Designing a nanobody against a HicB family antitoxin

Our target is a HicB family antitoxin from a type II toxin-antitoxin system of a Poribacteria bacterium, possibly just one domain of the protein.

Here is the target sequence: MPEHKVENTQFQHATILDPVYEEPYIVHLKKEAAGWHGWIPQIPEVECTAKTKKELLNTLATRLREVLQAHEDAWDKQLESDIEAGKLEHLREDTRRAKGEYNRRI

And here is the starting nanobody: QVQLVETGGGLVQAGGSLRLSCATSGFTLSAASMGWYRQAPGKERELVASILRSGSTNYADSVKGRFTISRDNAKNTISLEMNSLKPDDTAVYYCNILGYFRPFGSNWGQGTQVTVSS

Structure prediction before any mutation:
Amino acid sequence: MPEHKVENTQFQHATILDPVYEEPYIVHLKKEAAGWHGWIPQIPEVECTAKTKKELLNTLATRLREVLQAHEDAWDKQLESDIEAGKLEHLREDTRRAKGEYNRRI
Amino acid sequence: QVQLVETGGGLVQAGGSLRLSCATSGFTLSAASMGWYRQAPGKERELVASILRSGSTNYADSVKGRFTISRDNAKNTISLEMNSLKPDDTAVYYCNILGYFRPFGSNWGQGTQVTVSS
């Protein structure tokens, strides 16, 4: 009757790397009845479930790159659009920092 | 980890030329959009040239036709060729990654000083 083991499995931590910038992101993961649930606290839309821990981490790494790529692509499009419109605020260091999103350092 | 090292600055006369170099490491340069910034004393750092991961280049109006940004993925290098230099181009020049999303940290190098005398 292992009643104490439930308390010790609330969640665990792991690290995954963004393959482009080789930067670590901390993952929170929790064992559940049907497998594992995991997310990146700093980027909550990166979240999934999987049957194994290895599968979970692989899926989270793929989702991480997809989310980062979408933001990078959006930034590039906004830069070109601003330049074409004669808006040069993108040419200042911190003008593209979005409120409530990841901290951007330029 | 990302590292950026700027070189090639110096003192030149107005009308002269310089070529700046940015050695990059710790990331996949071909997958990144890159820029050259400059910061004059008492002013904010400003982007003067960009080269996007698509290969597209863009320039601030003040440097168009005089500056050329280029990328050499095999050498992990971004360059800025500067011609017809003016005293107003005097600044510390930095390279950096554009649109870089990172929860923490900054990638700025020490920069390279360009001084244009009249």

The site joins a loop and strand, from the target's Val20 to Tyr25, with a helical face carrying Glu72, Trp75, Asp76, Glu80 and Ile83. At the start, the binder's CDR1 rests on the loop, CDR2 meets the helix, CDR3 spans both, and the framework reaches the target's Leu91 and Glu93. I number residues sequentially along each chain, without an antibody scheme.

Every structure and binding outcome here is computed, not measured. Each mutant is made from the best design so far, the current lead, and compared with it.

1. The G26V, F101T, R102N mutant is predicted to reduce affinity. It has no reliable pose, so we have only the old contacts. The binder's Gly26 grazes the target's Tyr21 and Glu22, its Arg102 has no steady partner, and its Phe101 packs against the target's His71 and Tyr102. Trading that ring for a small threonine may be costly, but we cannot separate the changes.

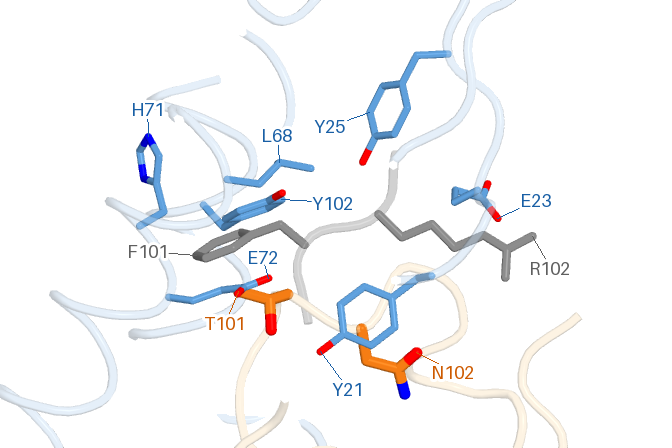
F101T and R102N near the target's Tyr21, His71 and Tyr102, with old side chains gray, new ones orange and target residues blue. In every panel, a dashed line is a polar contact in that particular model; the text follows the consensus of the predictions, so the two can differ.

2. Together, T28S, Y100F and S106D likely make a looser binder, with no dependable pose. The binder's Thr28 loses a methyl group where it meets the target's Val20, and Tyr100 loses the hydroxyl that hydrogen-bonds to the target's Glu23. Ser106, with no steady contact, becomes charged. Any of these could be responsible.

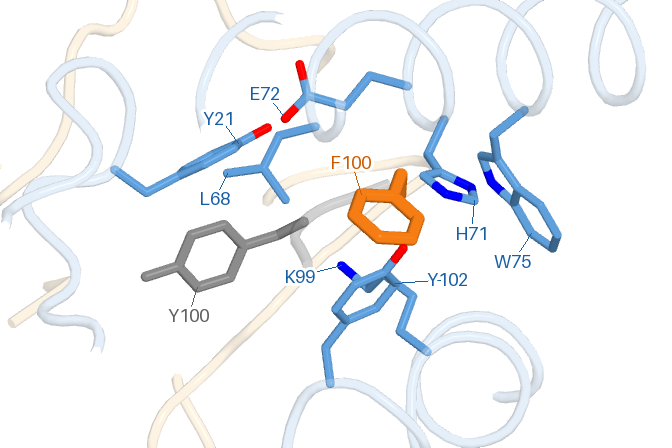
Y100F with the target's Tyr21, His71, Glu72 and Trp75.

3. I'd call A31P a heavy loser for predicted binding. In the current lead, Ala31 of CDR1 sits against the target's Val20; the mutant cannot be placed with confidence. Proline restricts the backbone and removes its amide hydrogen, so I suspect it distorts the loop.

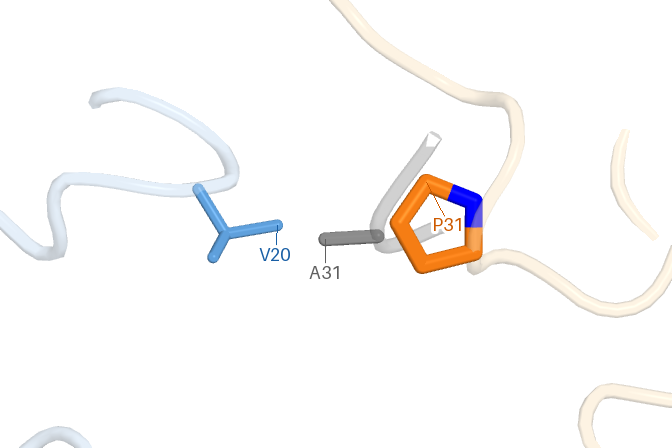
A31P beside the target's Val20.

4. We try I97P, and modelled binding holds about steady. At the base of CDR3, proline packs against the target's Tyr21 as isoleucine does, and the binder's Val2 now touches that tyrosine too. A compact nonpolar ring seems an adequate substitute, but without a gain we keep Ile97.

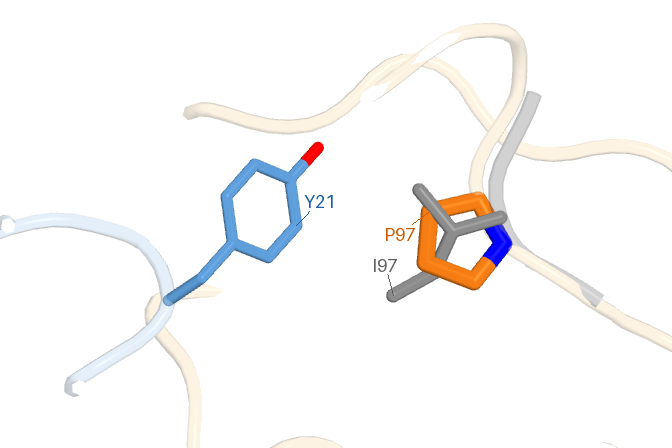
I97P beside the target's Tyr21.

5. Carrying F27L, the modelled complex appears less stable than the current lead. Leucine in CDR1 still meets the target's Tyr21, but the pose shifts. The binder's Leu98 trades the target's Trp75 for Leu79, its Leu52 leaves Asp76, and its Tyr100 reaches Gln78 and Asp82. Perhaps the flat phenylalanine ring helps hold the binder in register.

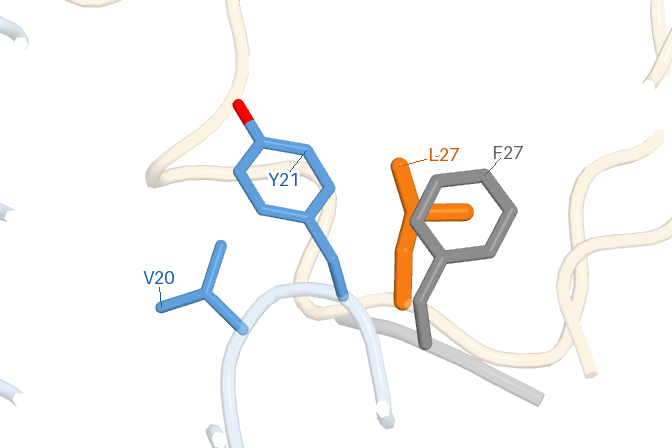
F27L with the target's Val20 and Tyr21.

6. For I97T, the prediction is strongly affinity-reducing, and no reliable pose emerges. The binder's Ile97 offers pure hydrocarbon to the target's Tyr21, whereas threonine brings a hydroxyl. Since the small proline is tolerated, I infer that polarity matters more here than lost length.

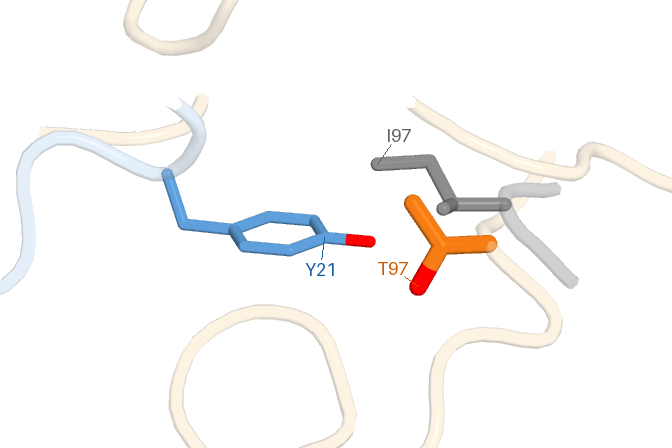
I97T beside the target's Tyr21.

7. The S33V, S50T, F104N mutant is predicted to lower affinity sharply, leaving its placement uncertain. The binder's Ser33 hydrogen-bonds to the target's Asp76, which a valine side chain cannot do. Its Ser50 and Phe104 only brush the target's Leu79 and Gln42, respectively. That makes S33V my suspect, though it is not tested alone.

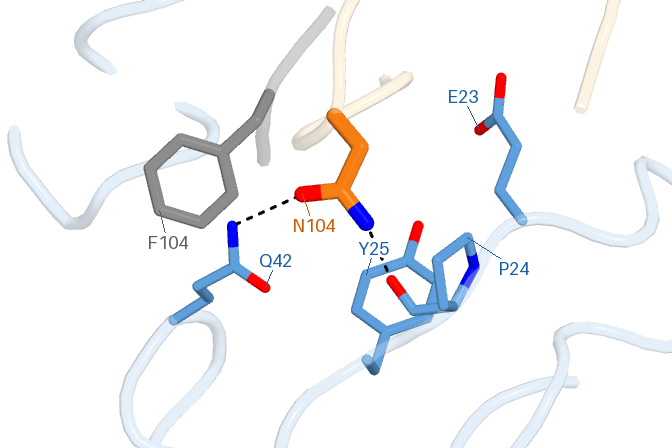
F104N with the target's Glu23, Pro24, Tyr25 and Gln42.

8. G105L likely gives a looser binder than the current lead. Neither residue at this CDR3 position keeps a steady target contact, yet the pose moves. The binder's Leu47 loses the target's Leu91, while its Phe101 and Pro103 pick up the target's Ile106 and Tyr102. The effect looks indirect, perhaps because the loop needs glycine's flexibility.

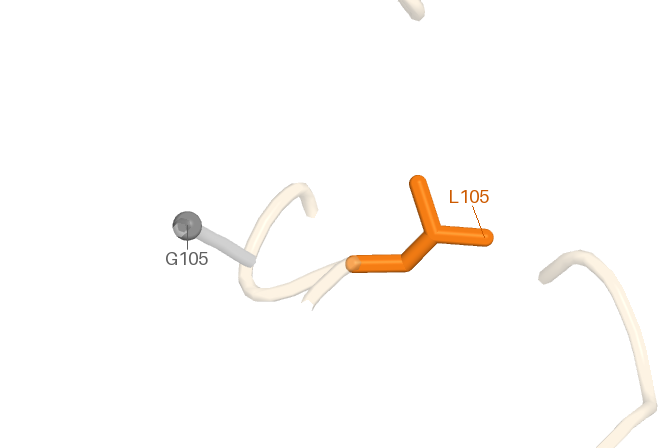
G105L, with the old binder laid onto the new pose and no target residue close enough to draw.

9. On the prediction, I'd call N58D a loser by a wide margin, and it has no trustworthy pose. Asn58 in CDR2 packs against the target's Ile83. Aspartate has nearly the same shape, so charge is the likely problem: it would sit beside a hydrophobic side chain and near the target's acidic Glu80.

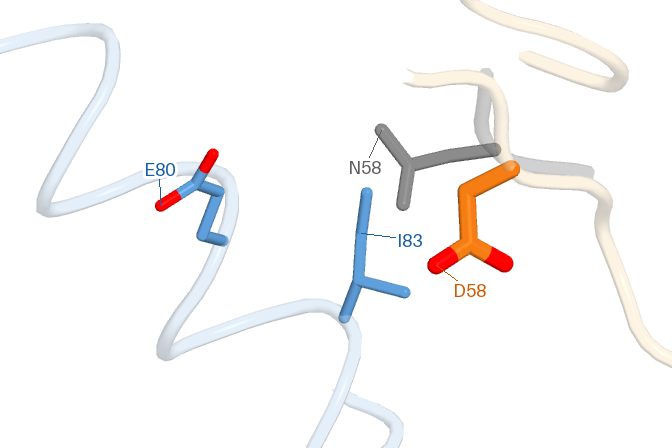
N58D with the target's Glu80 and Ile83.

10. We try R53P, L98F and G99L, and modelled binding drops steeply, with no settled pose. Proline cannot make the salt bridges from the binder's Arg53 to the target's Glu72 and Asp76. The other changes add bulk where the binder's Leu98 packs on the target's Trp75 and Gly99 skims it. Lost charge, backbone strain and crowding are all plausible.

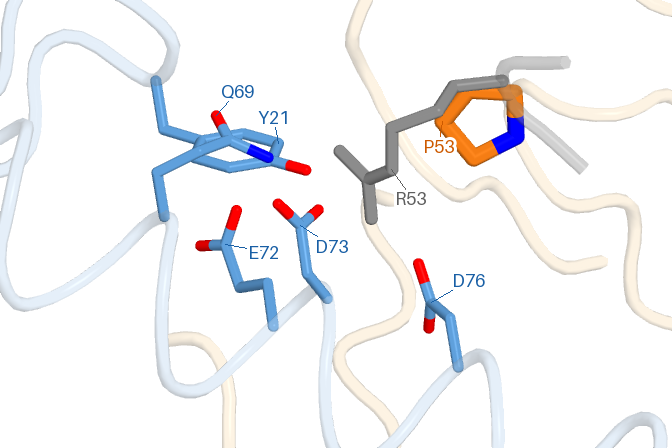
R53P with the target's Gln69, Glu72, Asp73 and Asp76.

11. Carrying R53Q, S56R and Y100D, the modelled complex appears more stable, and this mutant becomes the current lead. In CDR2, Gln53 gives up arginine's salt bridges to the target's Glu72 and Asp76 and hydrogen-bonds to Gln69. Arg56 turns serine's hydrogen bond with the target's Glu80 into a salt bridge. In CDR3, Asp100 abandons tyrosine's contacts with the target's Tyr21 and Glu23, and as the pose shifts, the binder's Arg102 moves onto Tyr21. No single change can take the credit, but the old contacts of Arg53 and Tyr100 are evidently replaceable.

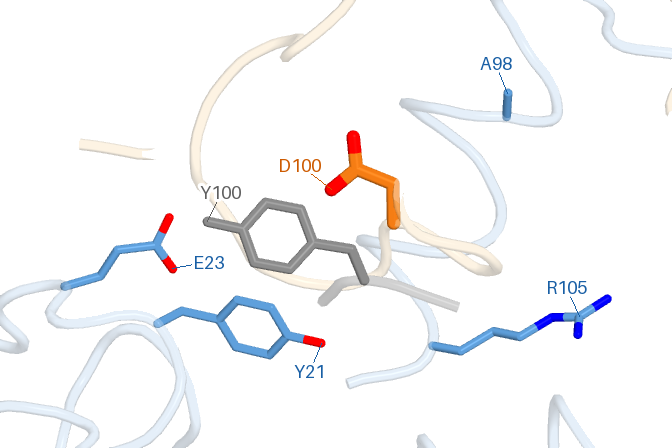
Y100D with the target's Tyr21, Glu23, Ala98 and Arg105.

12. For D100G, R102M and F104Y, the computed verdict is affinity-reducing. Position 100 makes only glancing contact either way. The binder's Arg102 packs on the target's Tyr21 and forms a salt bridge with Glu23, while methionine hardly engages. Tyr104 loses most of phenylalanine's packing on the target's Glu23, Pro24 and Tyr25, and the binder's Pro103 also leaves Tyr25. CDR3 seems to loosen from the strand, though we cannot say which change drives this.

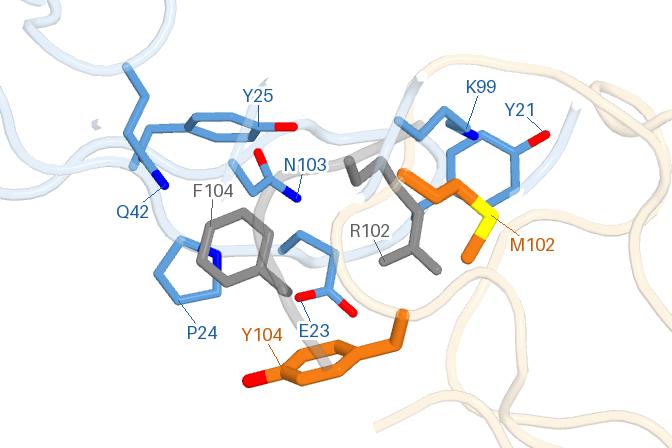
R102M and F104Y with the target's Tyr21, Glu23, Pro24 and Tyr25.

13. The S33T, L52K, G99Q mutant is predicted to weaken binding greatly, and its pose is unresolved. The binder's Ser33 and Leu52 both meet the target's Asp76, Leu52 also covers Glu80, and Gly99 lies just off Trp75. Lysine might seem to suit those acids, but all the replacements are larger and may crowd the helix.

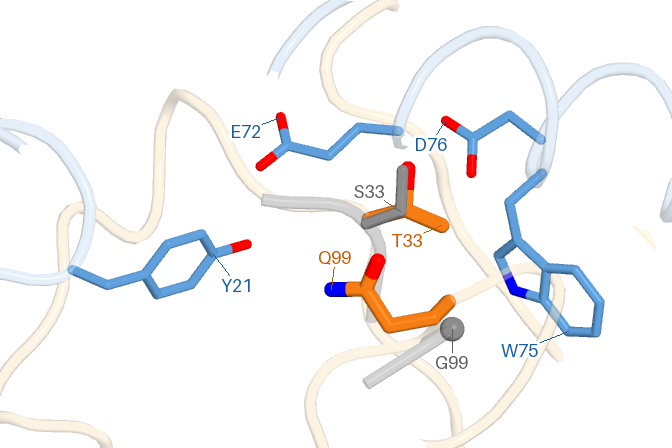
G99Q and S33T near the target's Glu72, Trp75 and Asp76, with the mutant laid onto the earlier design's pose.

14. F104S likely makes a tighter binder, and it joins the current lead. The binder's Phe104 lies across the target's Glu23, Pro24 and Tyr25; serine instead hydrogen-bonds to Glu23 through both side chain and backbone. The binder's Pro103 now packs on Glu23 too, while its Arg102 loses the salt bridge there. A small hydrogen-bond donor apparently suits this glutamate better than a large ring.

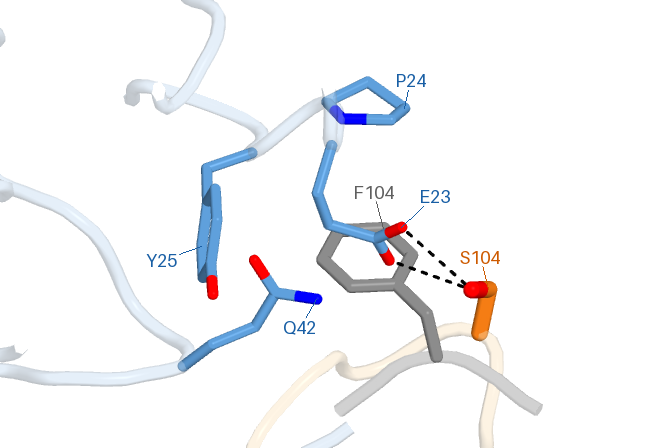
F104S with the target's Glu23, Pro24, Tyr25 and Gln42.

15. I'd call G26D, I97V and G105I together a severe loser for predicted binding, with no credible pose. Valine shortens the binder's Ile97 against the target's Tyr21, and aspartate adds charge where Gly26 skirts the target's Tyr21 and acidic Glu22. Filling in the binder's Gly105, which has no steady contact, echoes the unfavorable G105L, but the blame may be shared.

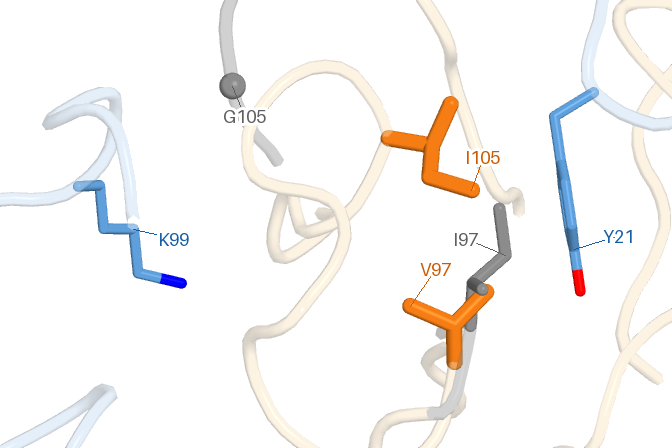
I97V and G105I with the target's Tyr21 and Lys99.

16. We try R102N alone, and modelled binding drops. The binder's Arg102 lies along the target's Tyr21 and Glu23, whereas asparagine makes a backbone hydrogen bond to the target's Arg97. The pose shifts, the binder's Pro103 leaves the target's Tyr25 and Gln42, and Ser104 loses its backbone bond to Glu23. With the salt bridge already gone, arginine's value probably lies in its reach and packing.

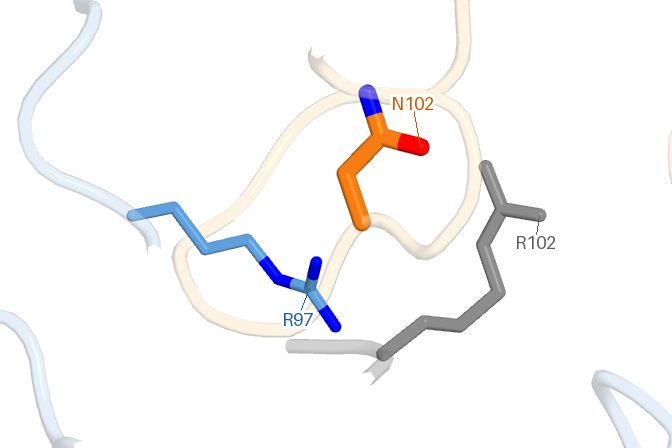
R102N with the target's Arg97, the old binder laid onto the new pose.

The best design overall is mutant 14, carrying R53Q, S56R, Y100D and F104S. It is predicted to bind far better than the starting nanobody, with moderate confidence in the modelled interface.

Here is its sequence: QVQLVETGGGLVQAGGSLRLSCATSGFTLSAASMGWYRQAPGKERELVASILQSGRTNYADSVKGRFTISRDNAKNTISLEMNSLKPDDTAVYYCNILGDFRPSGSNWGQGTQVTVSS

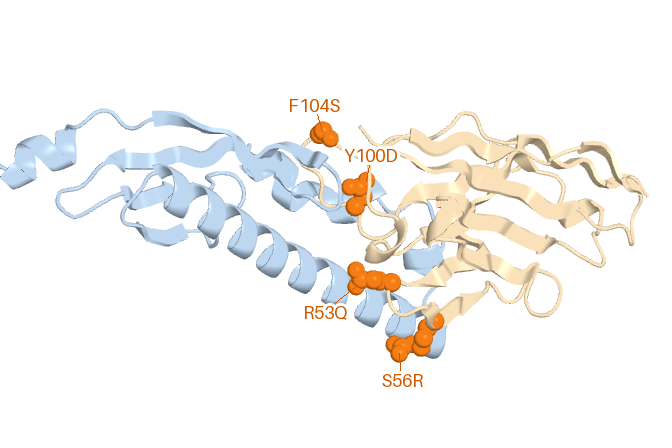
The whole final complex, with the target pale blue, the binder pale orange and side chains that differ from the start as orange spheres.

So what does this target want? Around its Val20 and Tyr21, the predictions favor nonpolar packing from the binder: an aromatic ring at 27, alanine at 31, and isoleucine or proline at 97. Along its Tyr21 and Glu23, they favor the binder's long Arg102 and small, hydrogen-bonding Ser104.

On the target's helix, the favored design pairs the binder's Ser33 with Asp76, Gln53 with Gln69, Arg56 with Glu80 and neutral Asn58 with Ile83. The binder's Leu52, Leu98 and Phe101 supply packing, the latter two against the target's Trp75. Of these positions, only 58 is tested alone, so the others are less certain.

The predictions argue against proline at the binder's position 31, a polar group at 97, negative charge at 58, a short side chain at 102, and bulk in place of Gly105, even though that glycine holds no steady contact with the target.